# Reading a minibinder interface, substitution by substitution

A phenylalanine on an accessible strand marks this site on SacxiDRAFT_1657, a UPF0336 protein from Actinomycetes. It offers a binder both a backbone to pair with and a ring to lean against.

Target sequence: MVVDGLRPHCPRPTAASAAPEAGSLPFVPLDPSFAGRTYPPTTTYEVSRAKIAEFAEAIGDDNPLYRDPDAARSAGYPDVIAPPTFLTIINLASINAIVADPELGLDYSRMVHGDQRFTHHRPVHAGDVLRLTTHIDDVFARAGNDFLNVRADVETTAGEAVCTTHAQLVVRGE

Starting minibinder, 66 residues: MTEKERILWLLRNIRWLLSAMLNGNFEYDGPIEDKTFKPNPEKVKHAKGIVEVLIKELKKEIKEEQ

Folding the sequences together gives this model.
Amino acid sequence: MVVDGLRPHCPRPTAASAAPEAGSLPFVPLDPSFAGRTYPPTTTYEVSRAKIAEFAEAIGDDNPLYRDPDAARSAGYPDVIAPPTFLTIINLASINAIVADPELGLDYSRMVHGDQRFTHHRPVHAGDVLRLTTHIDDVFARAGNDFLNVRADVETTAGEAVCTTHAQLVVRGE
Amino acid sequence: MTEKERILWLLRNIRWLLSAMLNGNFEYDGPIEDKTFKPNPEKVKHAKGIVEVLIKELKKEIKEEQ
Repeated sequence: MVVDGLRPHCPRPTAASAAPEAGSLPFVPLDPSFAGRTYPPTTTYEVSRAKIAEFAEAIGDDNPLYRDPDAARSAGYPDVIAPPTFLTIINLASINAIVADPELGLDYSRMVHGDQRFTHHRPVHAGDVLRLTTHIDDVFARAGNDFLNVRADVETTAGEAVCTTHAQLVVRGE
Repeated sequence: MTEKERILWLLRNIRWLLSAMLNGNFEYDGPIEDKTFKPNPEKVKHAKGIVEVLIKELKKEIKEEQ
């Protein structure tokens, strides 16, 4: 991209306006420079057979790999494995770190979860001791809403990569 | 942000995830052996219904405190 050194970018002047009426507040986008922010790693989370079974029961998935350690070991796993969406349990903690960031000043009442992806490097199994590190990969505005693309790197305490989560958070302007 | 408001936000996120399981609106990939991941729609709808009741009750409590 060629920088136009002969014409500086000319920001558009903001028209003076009266205080907005109730129910029609002006939209001010989040600062895109929040992209690249990283939060401290979480405390550890130990994956238990009981929590895996509870999650599987709540969603009604009878897969024996989630419930029966002998079946899981016969399939070559160290212990029961978790369903592919299980890490949402600890991913909510990473989203909560963003909500709690006073510099972002997010209005959680207008925030919704827009998208979610789990890229597993291996299955999660009972006995894993996990920690996650949250990153804001991107911040942008579209159609009067702010979007945050959030990534969590999930690792064992020994540093083994287990999963990378991606979430899109939407802060509604209205 | 009050503790009740934080809980409300978390409940809305749980509701979203349960809805995504019903609609197939989540993605996963990688070396996962589970090609038979099949949440039961009736169980997921039931769980979502419980969360919706909790959201409704908590919104009422928040409104009454304002």

The binder meets the target through its first helix, a short strand, a long loop and the start of its second helix. All structures and binding outcomes here are computed, and none has been measured. Each step modifies the best design so far and is compared with it.

## Step 1: F37->R

How would you characterise the effect of F37->R on binding?

Prediction: Unfavourable; binding suffers.

In the binder's long loop, F37 nestles among target I59, P83, P84 and T85. With arginine, the binder cannot be placed reliably. This largely nonpolar patch probably accommodates a charge poorly, and F37 stays.

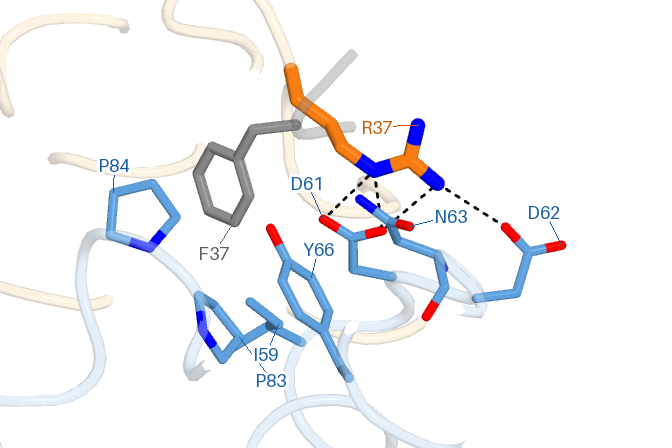
F37->R near target I59, P83 and P84, with the old side chain gray, the new one orange and target residues blue. Dashes in these pictures mark polar contacts in a single prediction; only those that persist from model to model count as bonds in the text.

## Step 2: E5->T

Is E5->T a gain, a loss or neutral for binding?

Prediction: Neutral.

E5, in the binder's first helix, lies against target Y108 and hydrogen-bonds to it. The shorter threonine only grazes target Y108 and S109. New contacts made by binder R6 and W9 may compensate. The substitution is not kept.

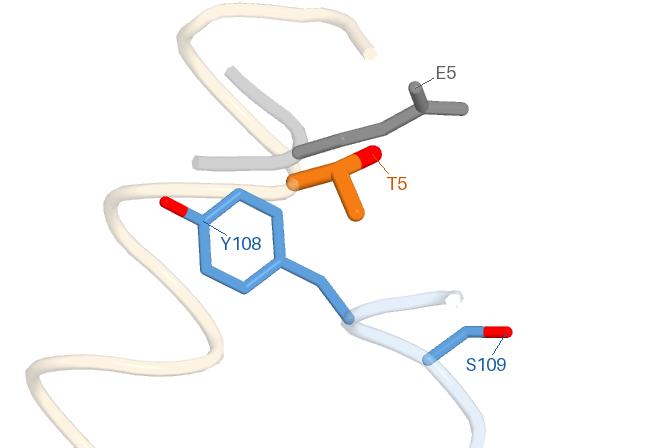
E5->T beside target Y108 and S109.

## Step 3: W9->F + D29->H

Is the W9->F + D29->H variant a stronger or weaker binder than the best design so far?

Prediction: Neither, about on par with it.

In the first helix, F9 still covers target I95, V99 and M111 but loses Y108. On the binder's strand, H29 drops a hydrogen bond to target T119 while preserving backbone pairing with F118 and H120. The surviving contacts appear sufficient, though neither substitution is adopted.

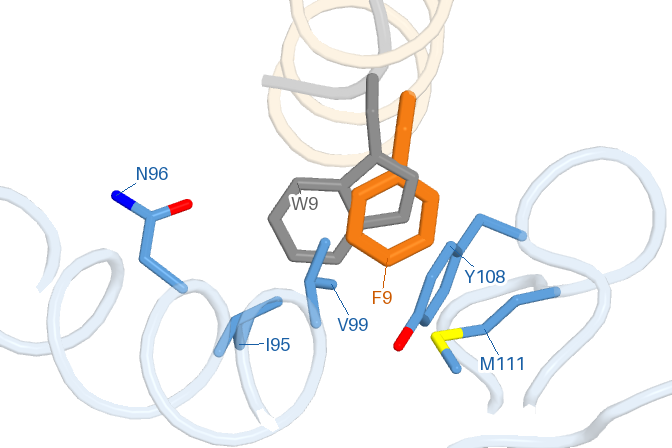
W9->F among target I95, V99, Y108 and M111.

## Step 4: G30->N

What does G30->N do to affinity for the target?

Prediction: Lowers it.

G30, just past the binder's strand, only brushes target H120, yet asparagine leaves no trustworthy model of the complex. Glycine may permit a backbone turn or close fit that a larger residue cannot, and it is retained.

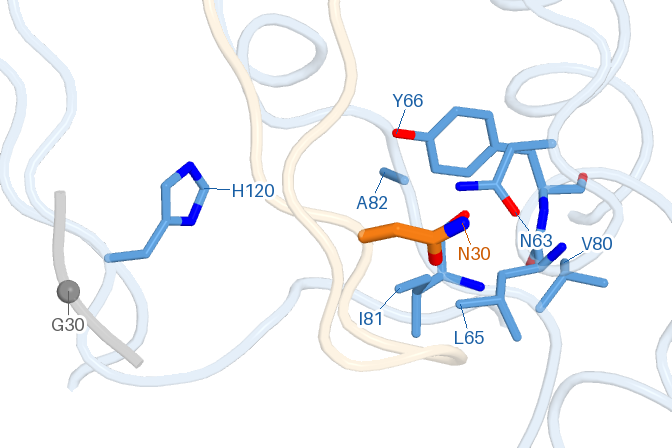
G30->N laid onto the earlier design's pose, near target Y66, I81 and H120.

## Step 5: M1->L

What effect does M1->L have on binding?

Prediction: Neutral; binding is essentially unaltered.

The binder's first residue touches target V99 and Y108 as methionine, but only Y108 as leucine. The lost contact may be worth little at a chain end. Methionine remains.

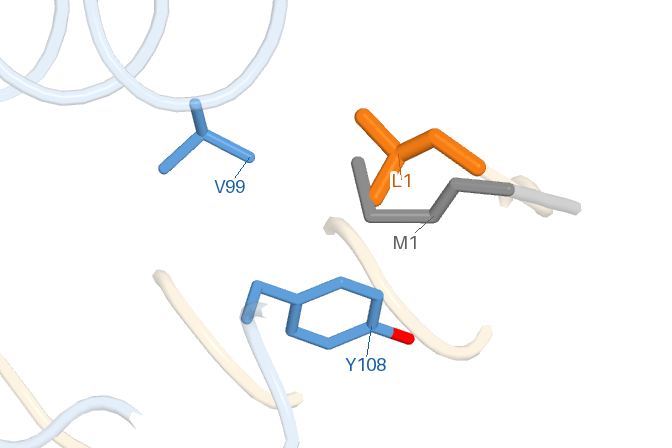
M1->L beside target V99 and Y108.

## Step 6: N13->H

Would you label N13->H a gain, a loss or neutral?

Prediction: Neutral.

N13, in the first helix, contacts target L92 and hydrogen-bonds to H113. Histidine trades that bond for broader contact across target L92, I95 and H113, while binder E5 lets go of target Y108. The exchange seems even and is not carried forward.

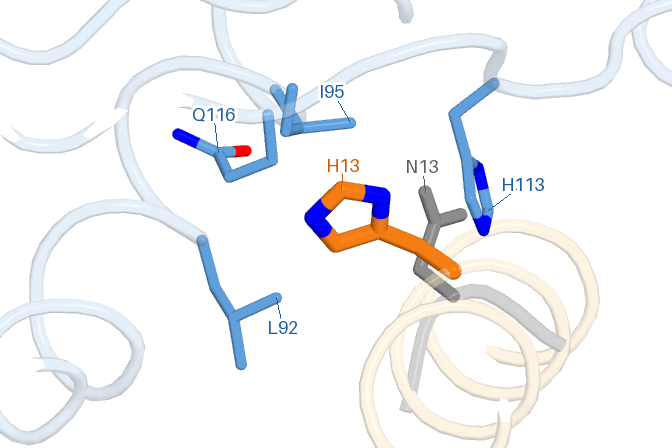
N13->H among target L92, I95, H113 and Q116.

## Step 7: R6->Q

Does R6->Q make a stronger or weaker binder?

Prediction: Neither; the two are about level.

From the first helix, arginine skims target N96, whereas glutamine skims Y108. Neither is firmly engaged, which may explain the tolerance despite some shifting of other contacts. R6 stays.

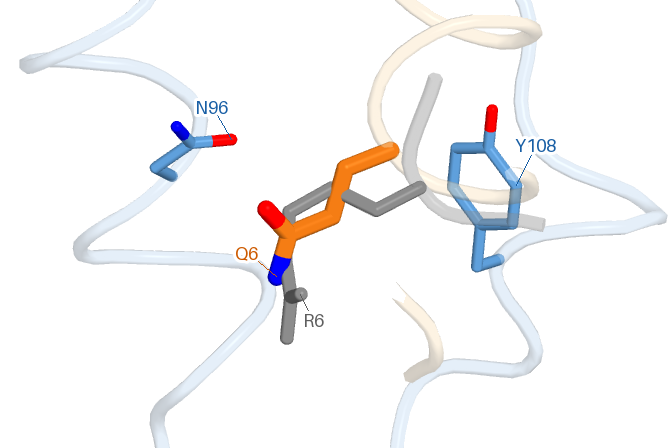
R6->Q near target N96 and Y108.

## Step 8: K38->R + K43->Y

What does K38->R + K43->Y do to affinity?

Prediction: Lowers it.

Binder loop residue K38 makes a backbone hydrogen bond to target D61. K43, in the second helix, forms a salt bridge with target E57 and rests against G60. The variant has no dependable docked arrangement. Removing the charge that pairs with E57 is a plausible cause, but the substitutions are not separated. Both are dropped.

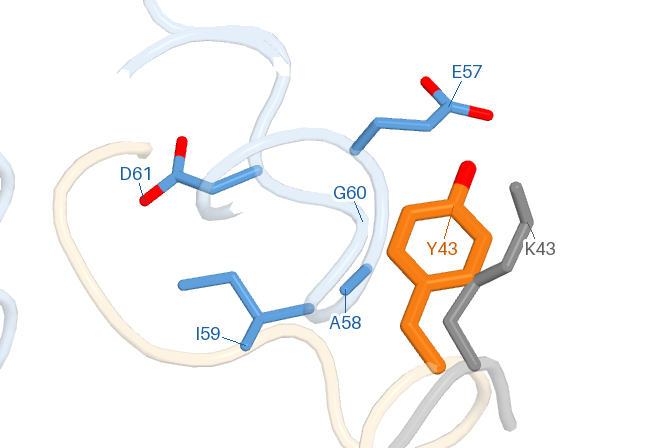
K43->Y laid onto the earlier design's pose, near target E57, G60 and D61.

## Step 9: M1->L + L17->T

How would you characterise the effect of M1->L + L17->T?

Prediction: Neutral; binding hardly changes.

Binder L1 again holds target Y108 without V99. In the first helix, T17 reaches target T88 as leucine does, suggesting that a smaller, polar residue can serve that contact. Nearby, one hydrogen bond forms as another breaks. The pair is set aside.

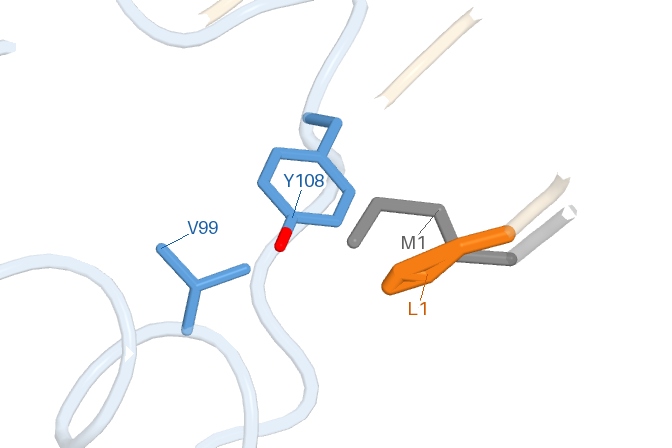
M1->L with target V99 and Y108.

## Step 10: W9->Y + K43->S

Is W9->Y + K43->S a gain, a loss or neutral?

Prediction: Loss.

The variant's position on the target is unresolved. Tyrosine could bring a hydroxyl into the greasy patch around target I95, V99 and M111, and serine cannot replace the salt bridge to target E57. Binder K43 is also removed in step 8, which casts suspicion on its loss without isolating it. Neither substitution is kept.

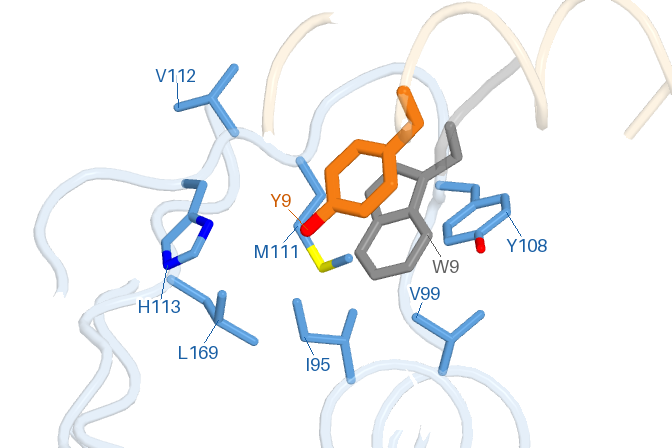
W9->Y among target I95, V99, Y108 and M111.

## Step 11: D29->E + D34->P

Is the D29->E + D34->P variant a stronger or weaker binder?

Prediction: Neither, roughly equal.

Binder E29 preserves the strand pairing and adds a salt bridge to target R117, while loop position 34 makes no lasting contact either way. An extra charge pair need not help, perhaps because water competes for both partners. The best design so far is unchanged.

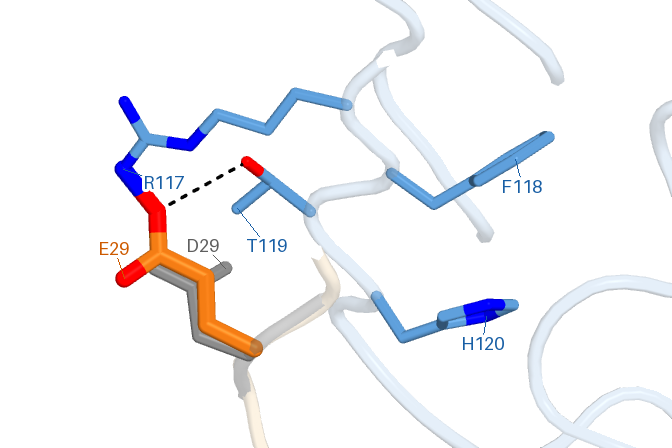
D29->E along target R117, F118, T119 and H120.

## Step 12: E27->D

What does E27->D do to affinity?

Prediction: Nothing meaningful; affinity holds steady.

On the binder's strand, E27 lies against target R117 and pairs with the backbone of F118. The shorter aspartate scarcely reaches either. New contacts from the first helix to target V112 and H113 may offset this. Aspartate is not adopted.

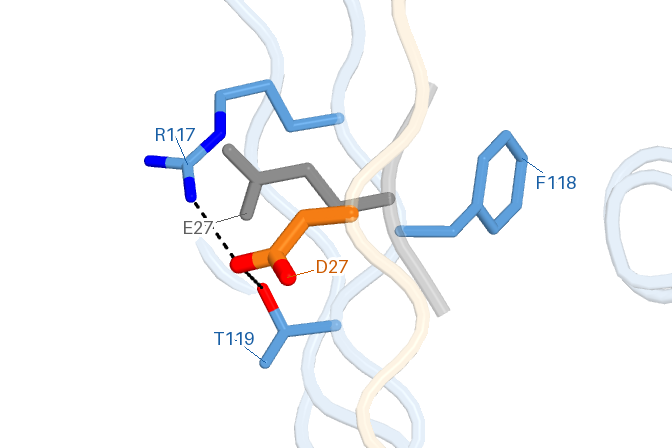
E27->D near target R117, F118 and T119, with the old binder laid onto the new pose.

## Step 13: E27->K

What effect does E27->K have on binding?

Prediction: Favourable; binding improves.

Lysine keeps glutamate's contacts and adds a salt bridge to target D115, while binder D29 gains one to target R117. Reversing the charge, unlike shortening the acid, seems to give the two strands complementary charges. K27 is carried forward.

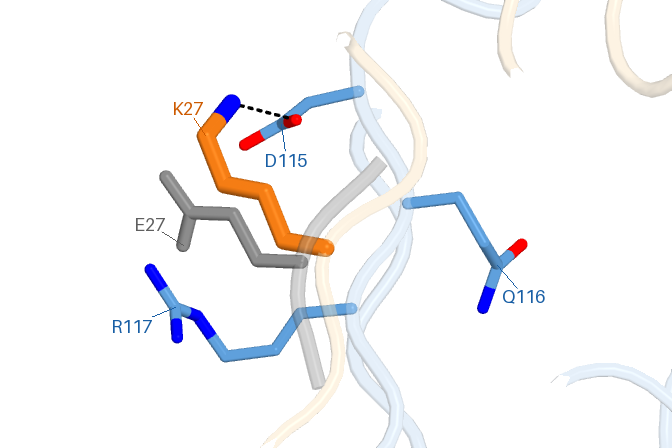
E27->K beside target D115, Q116 and R117.

## Step 14: F37->H

Would you label F37->H a gain, a loss or neutral?

Prediction: Loss.

Histidine in the long loop still touches target P84 and gains hydrogen bonds to D61 and T85, but gives up I59 and P83. Together with the arginine result, this suggests that polar groups cannot replace a hydrophobic ring here. F37 stays.

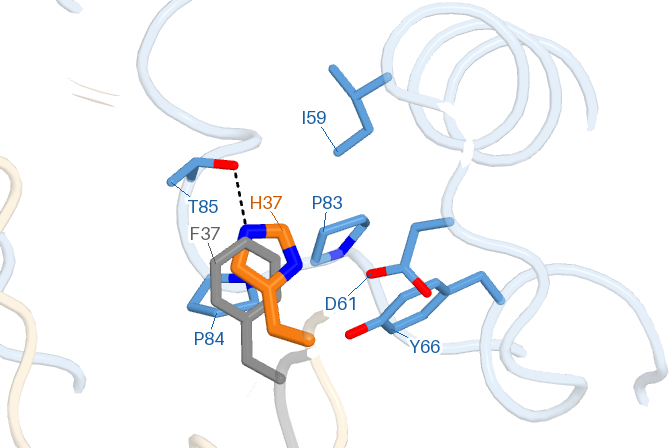
F37->H among target I59, D61, P83, P84 and T85.

## Step 15: K35->I

Does K35->I make a stronger or weaker binder?

Prediction: Stronger.

Binder K35, in the long loop, has no persistent partner. Isoleucine settles against target I81 and P123, probably burying nonpolar surface that lysine leaves unused. It is adopted, although binder K43 loses a hydrogen bond to the backbone of target E57.

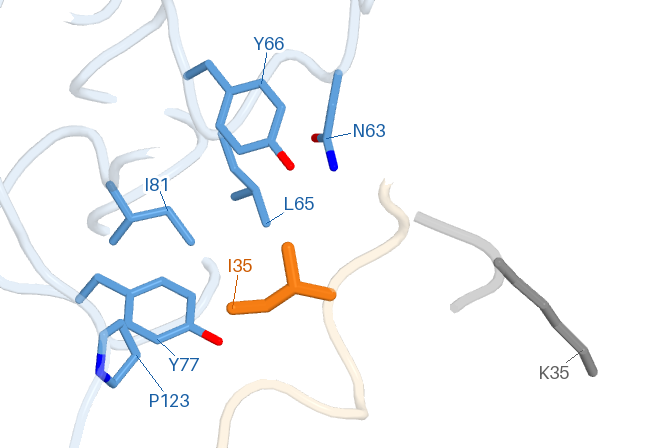
K35->I near target Y66, I81 and P123, with the old binder laid onto the new pose.

## Step 16: K27->E

What does K27->E do to affinity?

Prediction: Lowers it.

In this comparison both strand residues touch target R117 and pair with F118, so the contacts do not explain the drop. An acid near target D115 may be unfavourable, consistent with step 13. K27 remains.

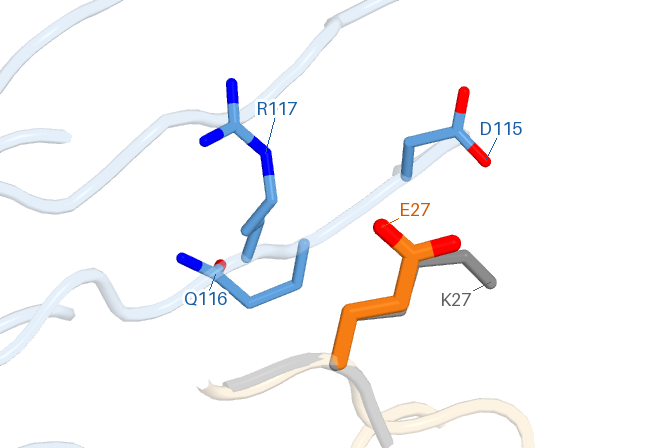
K27->E beside target D115, Q116 and R117.

## Step 17: W16->F

How would you characterise the effect of W16->F?

Prediction: Neutral; binding is much the same.

W16, in the first helix, covers target H113, D115 and Q116, while phenylalanine covers H113, G114 and D115. A smaller ring apparently serves this stretch about as well. Tryptophan is retained.

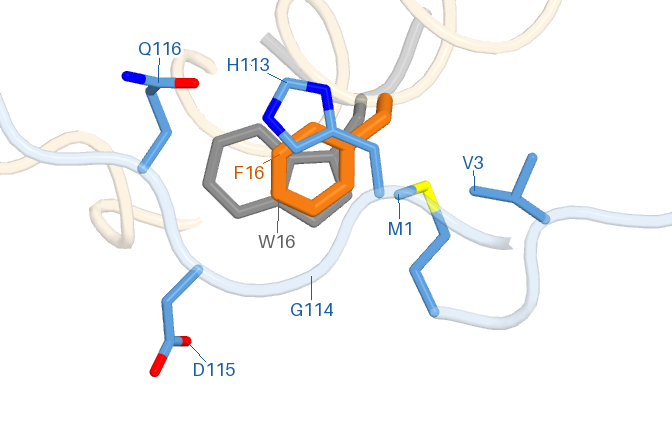
W16->F over target H113, G114, D115 and Q116.

## Step 18: L17->Y + I32->V

Is L17->Y + I32->V a gain, a loss or neutral?

Prediction: Gain.

Where binder L17 meets only target T88, tyrosine also reaches L92, H113 and Q116, hydrogen-bonding to the last. A ring with a polar tip seems suited to this mixed surface. In the loop, V32 keeps target H120 and P123 and adds P84. Either substitution could be responsible, and both go forward.

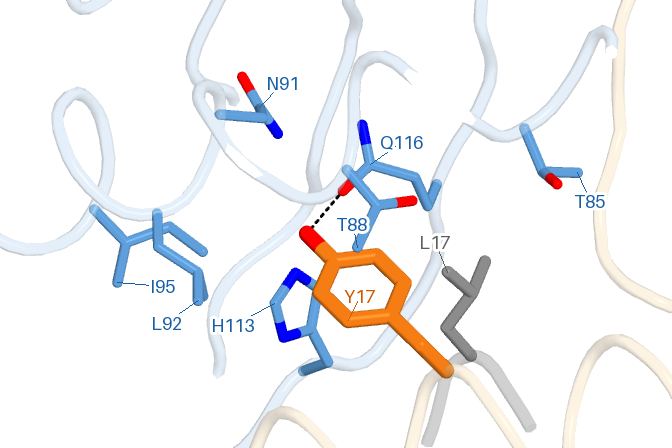
L17->Y among target T88, L92, H113 and Q116.

## Step 19: L10->E + F26->L

Is the L10->E + F26->L variant a stronger or weaker binder than the best design so far?

Prediction: Stronger.

In the first helix, E10 rests against target L92, which leucine only brushes. Just before the binder's strand, L26 retains target T85 and F118 and adds Q116. A closer fit may outweigh the contacts lost by binder Y17 and M21, though the credit cannot be divided. Both substitutions are kept.

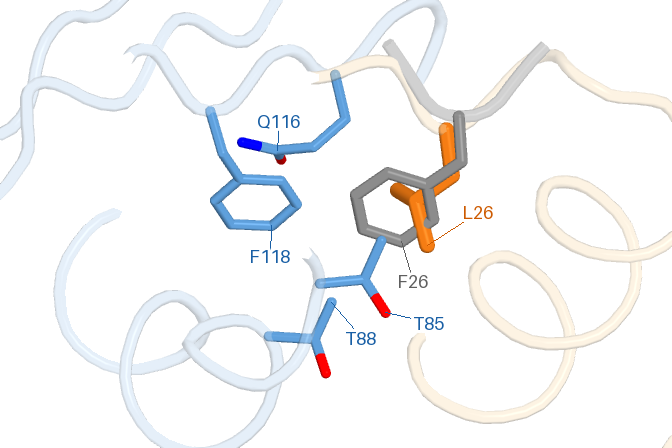
F26->L among target T85, T88, Q116 and F118.

## The resulting design

The best design overall carries L10->E + L17->Y + F26->L + E27->K + I32->V + K35->I. It is predicted to bind far better than the starting design, with a confidently modelled interface.

Final sequence: MTEKERILWELRNIRWYLSAMLNGNLKYDGPVEDITFKPNPEKVKHAKGIVEVLIKELKKEIKEEQ

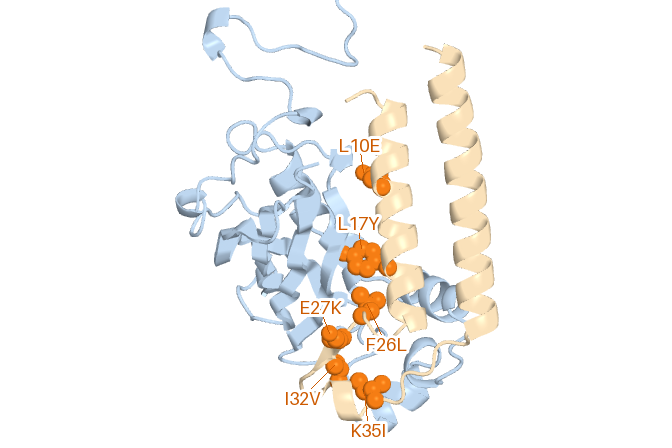
The final complex, with the target pale blue, the binder pale orange and side chains that differ from the start as orange spheres.

## What this target wants from a binder

The predictions favour a binder strand, at positions 27 to 29, whose backbone pairs with target Q116, F118 and H120. Lysine at 27 complements target D115. An acid at 29 can pair with target R117, although that position appears more forgiving.

In the long loop, they favour hydrophobic side chains: phenylalanine at 37 against target I59, P83 and P84, and isoleucine at 35 against target I81 and P123. Valine at 32 fits nearby.

Along the first helix, the modelled interface uses aromatic rings at 9, over target I95, V99 and M111, and at 16, over target H113 to Q116. Tyrosine at 17 adds hydrogen bonds to target N91 and Q116. Binder Y17 with V32, and E10 with L26, are supported only as pairs.

The predictions argue against charged or polar replacements for binder F37, an acid at 27 and asparagine in place of G30. They also favour keeping K43 opposite target E57, though that evidence comes only from double substitutions.